The target is a flagellar motor switch protein FliG C-terminal domain-containing protein from unclassified Rhodospirillales, possibly just one domain of it.

Target sequence: MDVSVNKTGQNTYVVALGEKRAVLNDKDMKKLLRQVVETLLPDVIKLAPRPEDLPFRLKHANIVGVQTFLKSVDHAELVVFLKATEKDGPLQKKMQGAMDPASRKAMTEDLAQLAKAEQPPAMVERAFKNLTLKLNELEASGVIAYDT

Starting minibinder: MSEKEEKERIIETLRKAYRWARFNYRFAKDIAERAEDPDSPEAQRARRAMPQLREFMYWLSSMIKKLLSQ

A model of the two together, with the target as the first chain:
């Protein structure tokens, strides 16, 4: 099926799907894209982000979204997460760089205190899960976007 | 809203969809490459998603190109 987009009037666009035509504005384009994704990309919709994907997702997220994420999450869980991922240099640099100076100093001090003890696996798992839920919320609202 | 502004919003919507598709292509690739069991339903779904995303990106690019040429 041949697909095209053409202007037909002030703030009006027509999408051609073979011989059929649809009149679009930006709102309608967004609705069309949702339908295309749901119909033609079924395996993509089922790519459920897992807690272990959190470092990958944060490294690809827009910096303003990450700043909001860091302000939105529980501080204690964030400390646990950053400790558990301490060997991921790029992640550490991005996360701490996205913090204001006072928050970064507090985080550095909290991580130093944690360095003397291993965190229980259940605590680490809970931190990853809760942070993932928040990231999912911010992504759904458009605050978090990737590879911008 | 002006005609120019509406066109620019539509193009930006398409560009955001393109970036979303590109990220998910890279994410699906990462899932498939790091899977402990390459035959798991999750790994297989990721591998099926990649061509779906590639075709979607081509379609979006084509629409953006046509709008920019008008």
């Amino acid at each position: 099926m041949d697909v095209s987009v053409n202007k037909t009037g002030q703030n009006t666009y027509v999408v051609a799907l073979g011989e059929k035509r649809a009149v679009l504005n930006d709102k309608d384009m967004k609705k069309l894209l949702r339908q295309v994704v749901e119909t033609l990309l079924p395996d993509v919709i089922k790519l459920a982000p897992r807690p272990e994907d959190l470092p990958f997702r944060l490294k690809h997220a827009n910096i303003v979204g990450v700043q909001t994420f860091l302000k939105s999450v529980d501080h204690a869980e964030l400390v646990v997460f950053l400790k558990a991922t301490e060997k991921d240099g790029p992640l550490q640099k991005k996360m701490q760089g996205a913090m204001d100076p006072a928050s970064r100093k507090a985080m550095t001090e909290d991580l130093a205190q944690l360095a003397k003890a291993e965190q229980p696996p259940a605590m680490v798992e809970r931190a990853f899960k809760n942070l993932t839920l928040k990231l999912n919320e911010l992504e759904a609202s458009g605050v978090i976007a990737y590879d911008t | 809203m002006s005609e120019k502004e509406e066109k620019e919003r539509i193009i930006e919507t398409l560009r955001k969809a393109y970036r979303w598709a590109r990220f998910n292509y890279r994410f699906a690739k990462d899932i498939a490459e790091r899977a402990e069991d390459p035959d798991s339903p999750e790994a297989q779904r990721a591998r099926r998603a990649m061509p779906q995303l590639r075709e979607f990106m081509y379609w979006l690019s084509s629409m953006i190109k046509k709008l920019l040429s008008q």

All structures here are computed, and every verdict on binding is a prediction, not a measurement.

Q: The first round changes binder glutamate 3 to glutamine and asparagine 24 to tyrosine. In helix 1, Glu3 meets target Gln10 and Asn11 and forms a salt bridge with Lys7, while Asn24 rests on target Val44. What happens?

A: The pair is expected to reduce affinity sharply and is dropped. Gln3 has no lasting contact, Tyr24 hydrogen-bonds to target Glu139, and the binder shifts. The lost charge or the added bulk could be responsible.

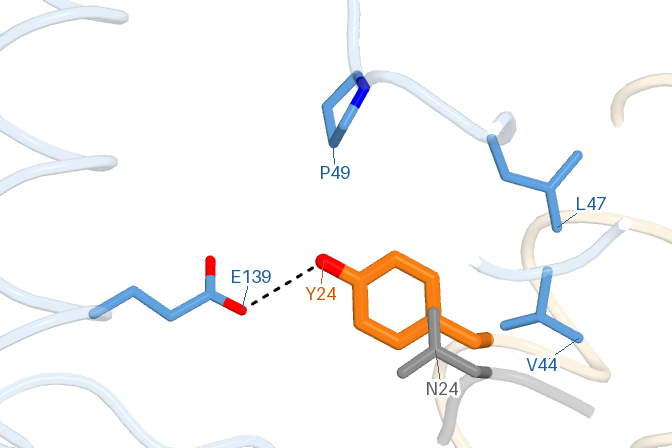
Asparagine 24 to tyrosine near target Val44 and Glu139, with the old side chain gray, the new one orange and target residues blue. Here and below, any dashes link polar atoms that lie close in one sampled model; only those that persist from model to model count as bonds in the text.

Q: Binder Asp30, in helix 1, lies against target Phe56 and near Asp53. What does aspartate 30 to histidine do?

A: It is predicted to improve binding, giving a new best design so far. His30 keeps the Phe56 contact and hydrogen-bonds to Asp53, probably replacing repulsion between two acids with attraction.

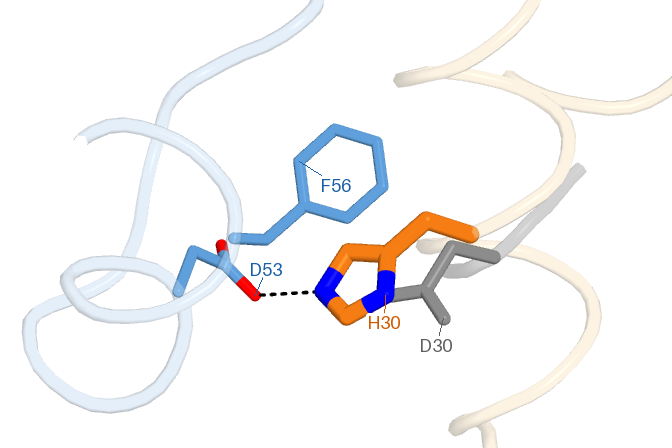
Aspartate 30 to histidine, with target Asp53 and Phe56.

Q: Next come phenylalanine 23 to tyrosine and arginine 45 to methionine. Binder Phe23 touches target Phe56, His60 and Tyr146; Arg45, in helix 2, touches target Asp43 and Lys46. How does this compare?

A: Predicted affinity is about the same, and neither edit is kept. Both residues retain their partners, with Tyr23 adding target Asp147, so the swaps appear to be tolerated.

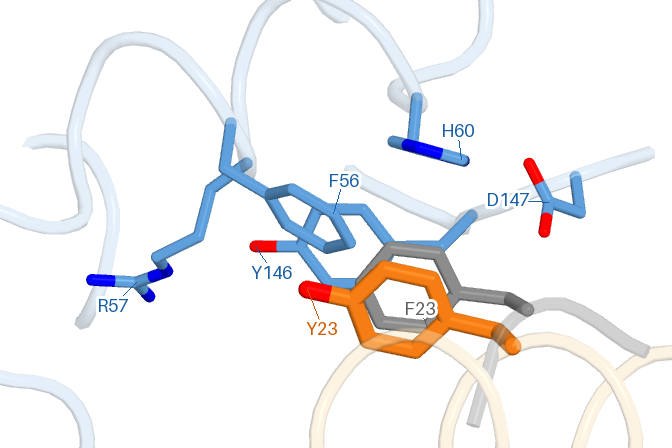
Phenylalanine 23 to tyrosine, with target Phe56, His60, Tyr146 and Asp147.

Q: Binder Arg34 lies against target Arg50 and forms salt bridges with Glu52 and Asp53, while binder Glu55 pairs with target Lys7. What follows from arginine 34 to tyrosine with glutamate 55 to glutamine?

A: These edits are predicted to impair binding and are set aside. Neither neutral replacement holds a steady contact, and binder His30 loses its hydrogen bond. The missing charge pairs are a likely cause.

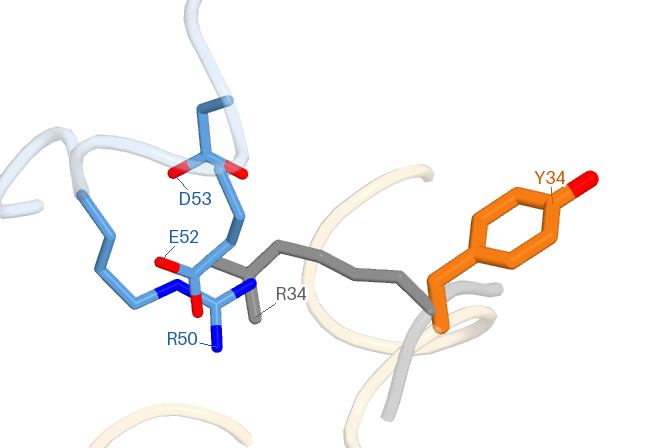
Arginine 34 to tyrosine, with target Arg50, Glu52 and Asp53.

Q: What about arginine 34 to glutamine with leucine 53 to phenylalanine? Binder Arg34 pairs with target Glu52 and Asp53, and Leu53, in helix 2, sits on target Val44.

A: A large drop in affinity is expected, so both are discarded. No reliable binding arrangement emerges, leaving lost charge and crowding near Val44 as guesses.

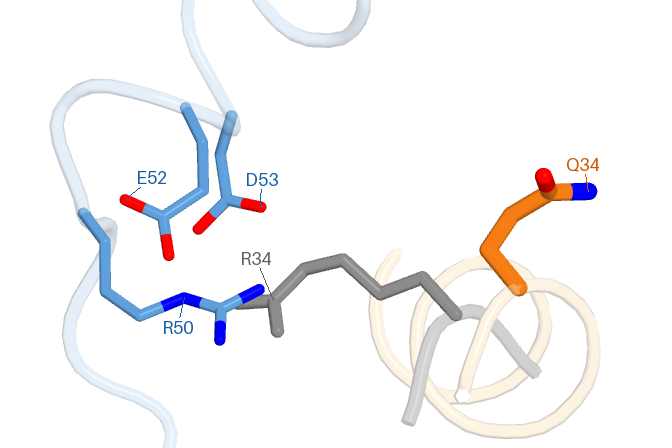
Arginine 34 to glutamine, with target Arg50, Glu52 and Asp53.

Q: Binder Ala46, in helix 2, only grazes target Leu47. How does alanine 46 to tryptophan fare?

A: It is predicted to impair binding severely and is not kept. Trp46 does settle against Leu47, but binder Asn24 leaves target Val44 and binder His30 loses its hydrogen bond. The large ring may disturb the surrounding fit.

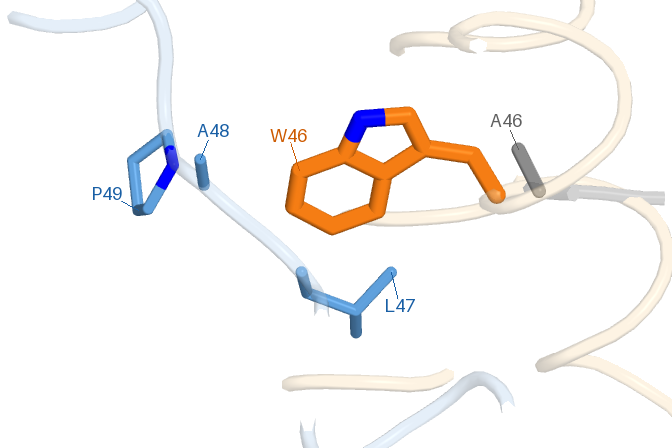
Alanine 46 to tryptophan, with target Leu47, Ala48 and Pro49.

Q: This round combines phenylalanine 23 to tyrosine with leucine 53 to alanine. Binder Phe23 meets target Phe56, His60 and Tyr146, and Leu53 meets target Val44. What is the result?

A: The combination is expected to enhance affinity and becomes the best design so far. Tyr23 keeps the same partners and Ala53 only brushes Val44. Binder Ala28 now reaches target Leu47, and binder Arg45 pairs with target Asp43. A smaller residue 53 may let this region settle, though that edit is never tested alone.

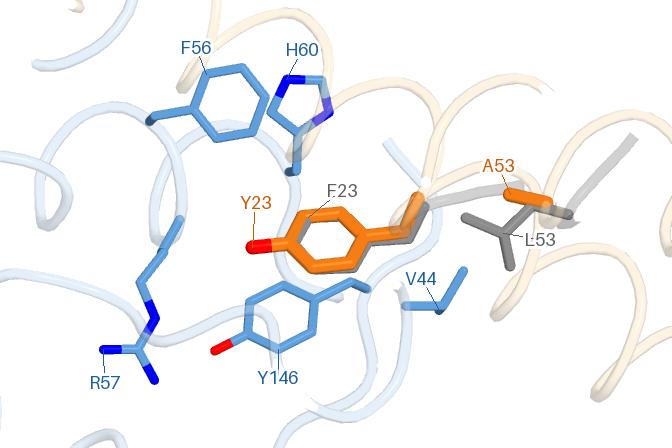
Phenylalanine 23 to tyrosine and leucine 53 to alanine, with target Val44, Phe56, His60 and Tyr146.

Q: In helix 2, binder Arg45 forms a salt bridge with target Asp43. Binder Gln52 touches target Leu41 and Pro42 and hydrogen-bonds to Asp43's side chain and backbone. What do arginine 45 to lysine and glutamine 52 to valine do?

A: Together they are expected to reduce affinity greatly, and are dropped. Lys45 touches Asp43 and target Leu47 without a salt bridge, and Val52 retains only Leu41. Valine's side chain cannot hydrogen-bond, so a weakened hold on Asp43 is a plausible cause.

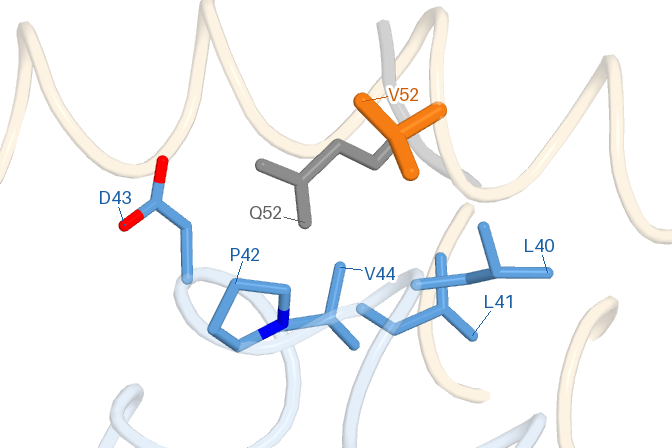
Glutamine 52 to valine, with target Leu41, Pro42 and Asp43.

Q: Binder Phe27, in helix 1, nestles among target Leu47, Ala48, Pro49, Asp53 and Phe56, while Arg45 pairs with target Asp43. What about phenylalanine 27 to aspartate plus arginine 45 to threonine?

A: Predicted binding is badly impaired, and neither edit stays. The complex has no dependable structure to inspect. An acid would probably suit this largely nonpolar site beside Asp53 poorly, but the other edit may also contribute.

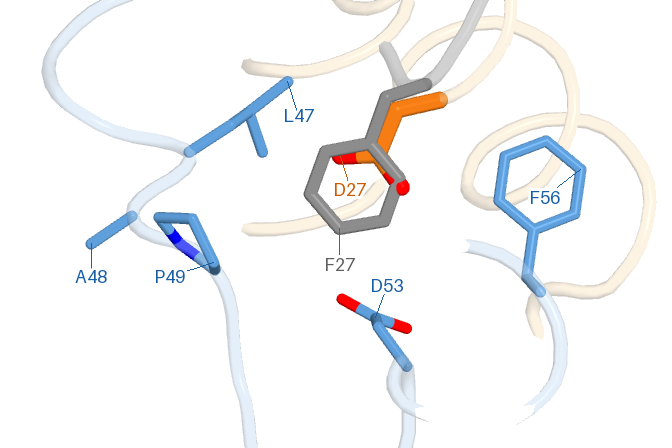
Phenylalanine 27 to aspartate, with target Leu47, Pro49, Asp53 and Phe56.

Q: In the best design so far, binder Ile10 and Ala17, both in helix 1, make no steady target contact. What comes of isoleucine 10 to methionine and alanine 17 to histidine?

A: The pair is predicted to improve binding and is carried forward. Met10 lies against target Tyr13, Asp26 and Met29, and His17 reaches target Leu33. Both longer side chains seem to fill gaps, so neither can take sole credit.

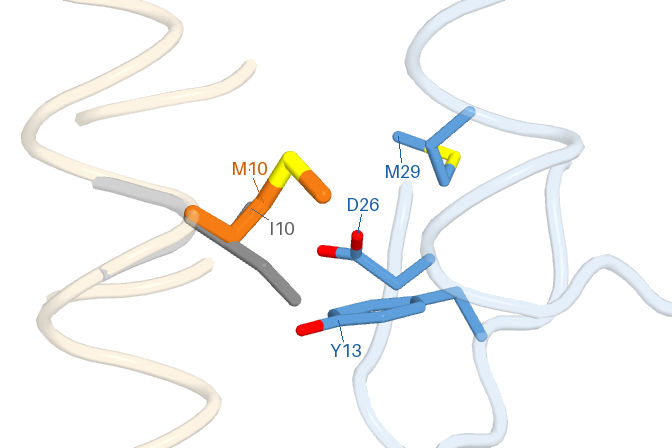
Isoleucine 10 to methionine, with the old binder laid onto the new pose, near target Tyr13, Asp26 and Met29.

Q: Binder Glu6 pairs with target Lys7 and hydrogen-bonds to Gln10, Asn11 and Tyr13. Binder Arg48 pairs with target Asp43. How do glutamate 6 to arginine and arginine 48 to threonine perform?

A: They are expected to reduce affinity and are left behind. Arg6 trades its network for contact with Asn11 and a salt bridge to target Asp26. Thr48 still touches Asp43, but the salt bridges there from binder positions 45 and 48 vanish. The gain apparently does not cover the losses.

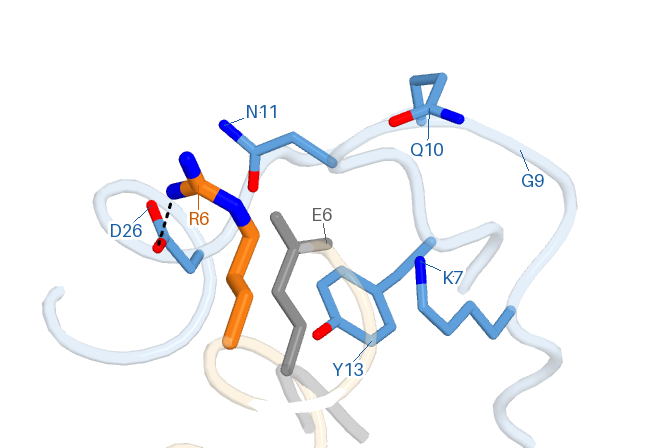
Glutamate 6 to arginine, with target Lys7, Gln10, Asn11, Tyr13 and Asp26.

Q: Binder His17 touches target Leu33, and binder Gln52 hydrogen-bonds to target Asp43. What is the effect of histidine 17 to valine with glutamine 52 to tyrosine?

A: The edits are predicted to impair binding heavily and are not adopted. Val17 still meets Leu33, whereas Tyr52 only skims target Leu40 and Leu41. Suspicion falls on the lost Asp43 hydrogen bonds, without proof.

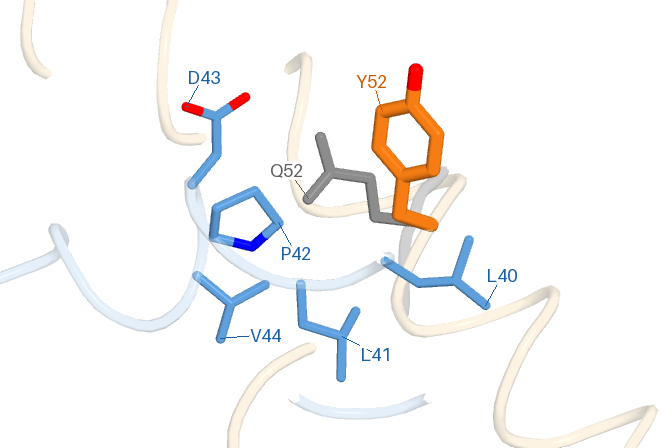
Glutamine 52 to tyrosine, with target Leu40, Leu41 and Asp43.

Q: Binder Glu3 now touches target Gly9 and hydrogen-bonds to the backbone of Gln10. What does glutamate 3 to aspartate change?

A: Affinity is expected to stay essentially level, so Glu3 remains. Asp3 pairs with target Lys7 instead, suggesting that either acid can find a partner here.

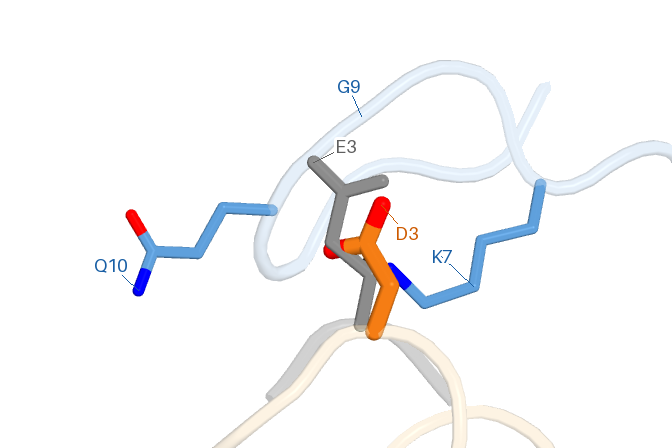
Glutamate 3 to aspartate, with target Lys7, Gly9 and Gln10.

Q: Binder Met10 contacts target Tyr13, Asp26 and Met29, and Arg34 pairs with target Glu52 and Asp53. What about methionine 10 to glutamine and arginine 34 to glutamate?

A: Much lower affinity is predicted, and both are discarded. Neither new residue keeps a steady contact. Glutamine is more polar than methionine, and Glu34 cannot pair with the target's acids; either could matter.

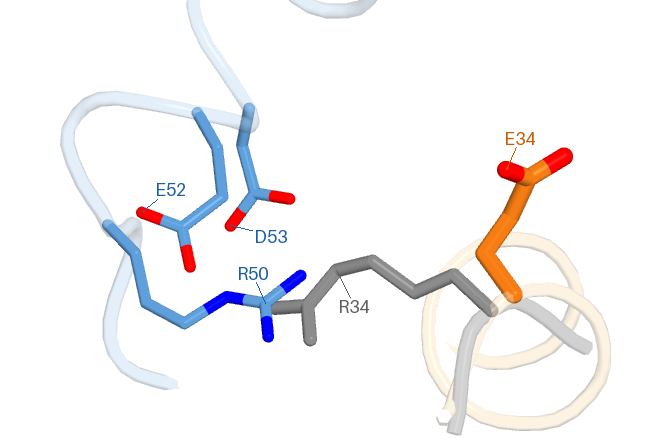
Arginine 34 to glutamate, with target Arg50, Glu52 and Asp53.

Q: Binder Phe27 sits among target Leu47, Pro49, Asp53 and Phe56, and binder Ala53 lightly touches target Val44. How do phenylalanine 27 to tyrosine and alanine 53 to lysine turn out?

A: They are expected to reduce affinity substantially and are dropped. Tyr27 hydrogen-bonds to target Asp53 and the Arg50 backbone but loses Leu47, Lys53 presses on Val44, and the binder shifts. Extra bulk at either site may displace it.

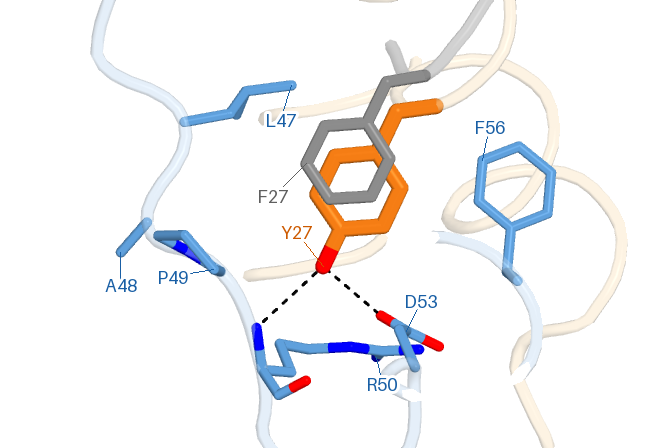
Phenylalanine 27 to tyrosine, with target Leu47, Pro49, Arg50, Asp53 and Phe56.

Q: Binder Tyr23 rests on target Phe56, His60, Tyr146 and Asp147, while Ala46 grazes target Leu47. What follows from tyrosine 23 to valine and alanine 46 to methionine?

A: This round is predicted to impair binding greatly, so neither edit is retained. No trustworthy arrangement is found. Losing the ring at 23 or enlarging 46, as tryptophan did, could be the cause.

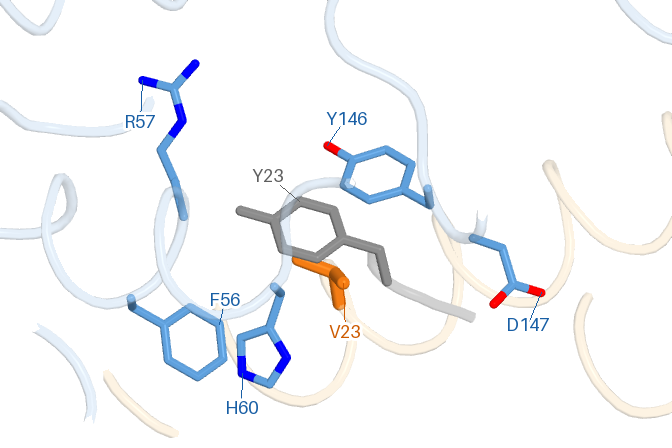
Tyrosine 23 to valine, with target Phe56, His60, Tyr146 and Asp147.

Q: Binder Gln52 hydrogen-bonds to target Asp43, and Lys66, late in helix 2, brushes target Val5 and Asn6. What do glutamine 52 to aspartate and lysine 66 to methionine do?

A: The pair is expected to reduce affinity and is not kept. Met66 lies against target Ser4 and Val5, but Asp52 loses the hydrogen bonds and puts a like charge beside Asp43, which probably outweighs that packing.

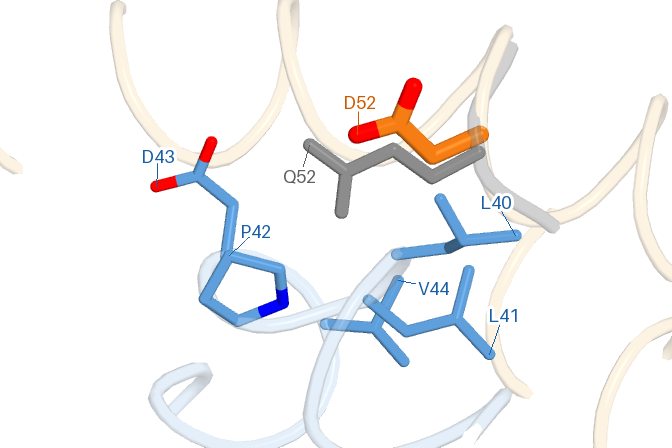
Glutamine 52 to aspartate, with target Leu41, Asp43 and Val44.

The best design overall carries Met10, His17, Tyr23, His30 and Ala53, and is predicted to bind far better than the starting design.

Final sequence: MSEKEEKERMIETLRKHYRWARYNYRFAKHIAERAEDPDSPEAQRARRAMPQAREFMYWLSSMIKKLLSQ

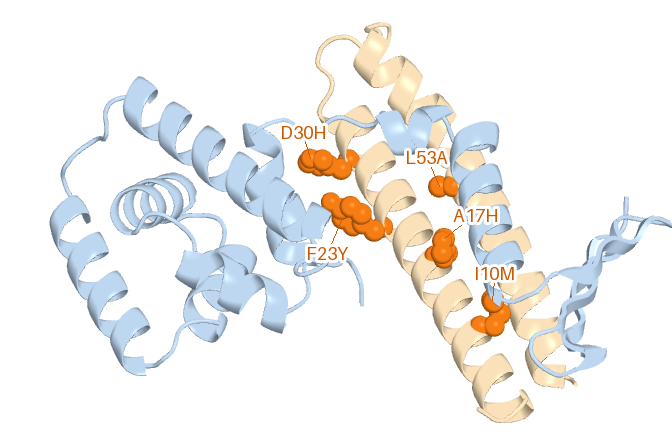
The whole final complex, with the target pale blue, the binder pale orange and side chains that differ from the start as orange spheres.

The predictions favor a binder that covers the target's nonpolar surface with large side chains. Binder Trp20, Phe56 and Trp59, never edited, lie across target Leu33, Val36, Val37, Leu41 and Val44. Phenylalanine at 27 and either phenylalanine or tyrosine at 23 meet target Phe56. Met10 and His17, favored as a pair, extend the contact to target Met29 and Leu33.

The target's acids appear to want hydrogen-bond donors and positive charges: binder His30 and Arg34 for Asp53 and Glu52, and binder Gln52, flanked by Arg45 and Arg48, for Asp43. Acids at binder positions 3 and 6 suit the region around target Lys7 and Gln10.

The predictions argue against placing acids beside target Asp43 or Asp53, replacing binder Arg34 or Gln52, and putting bulky residues at binder positions 46 and 53. Most of these cautions rest on paired edits, so the share of each position remains uncertain.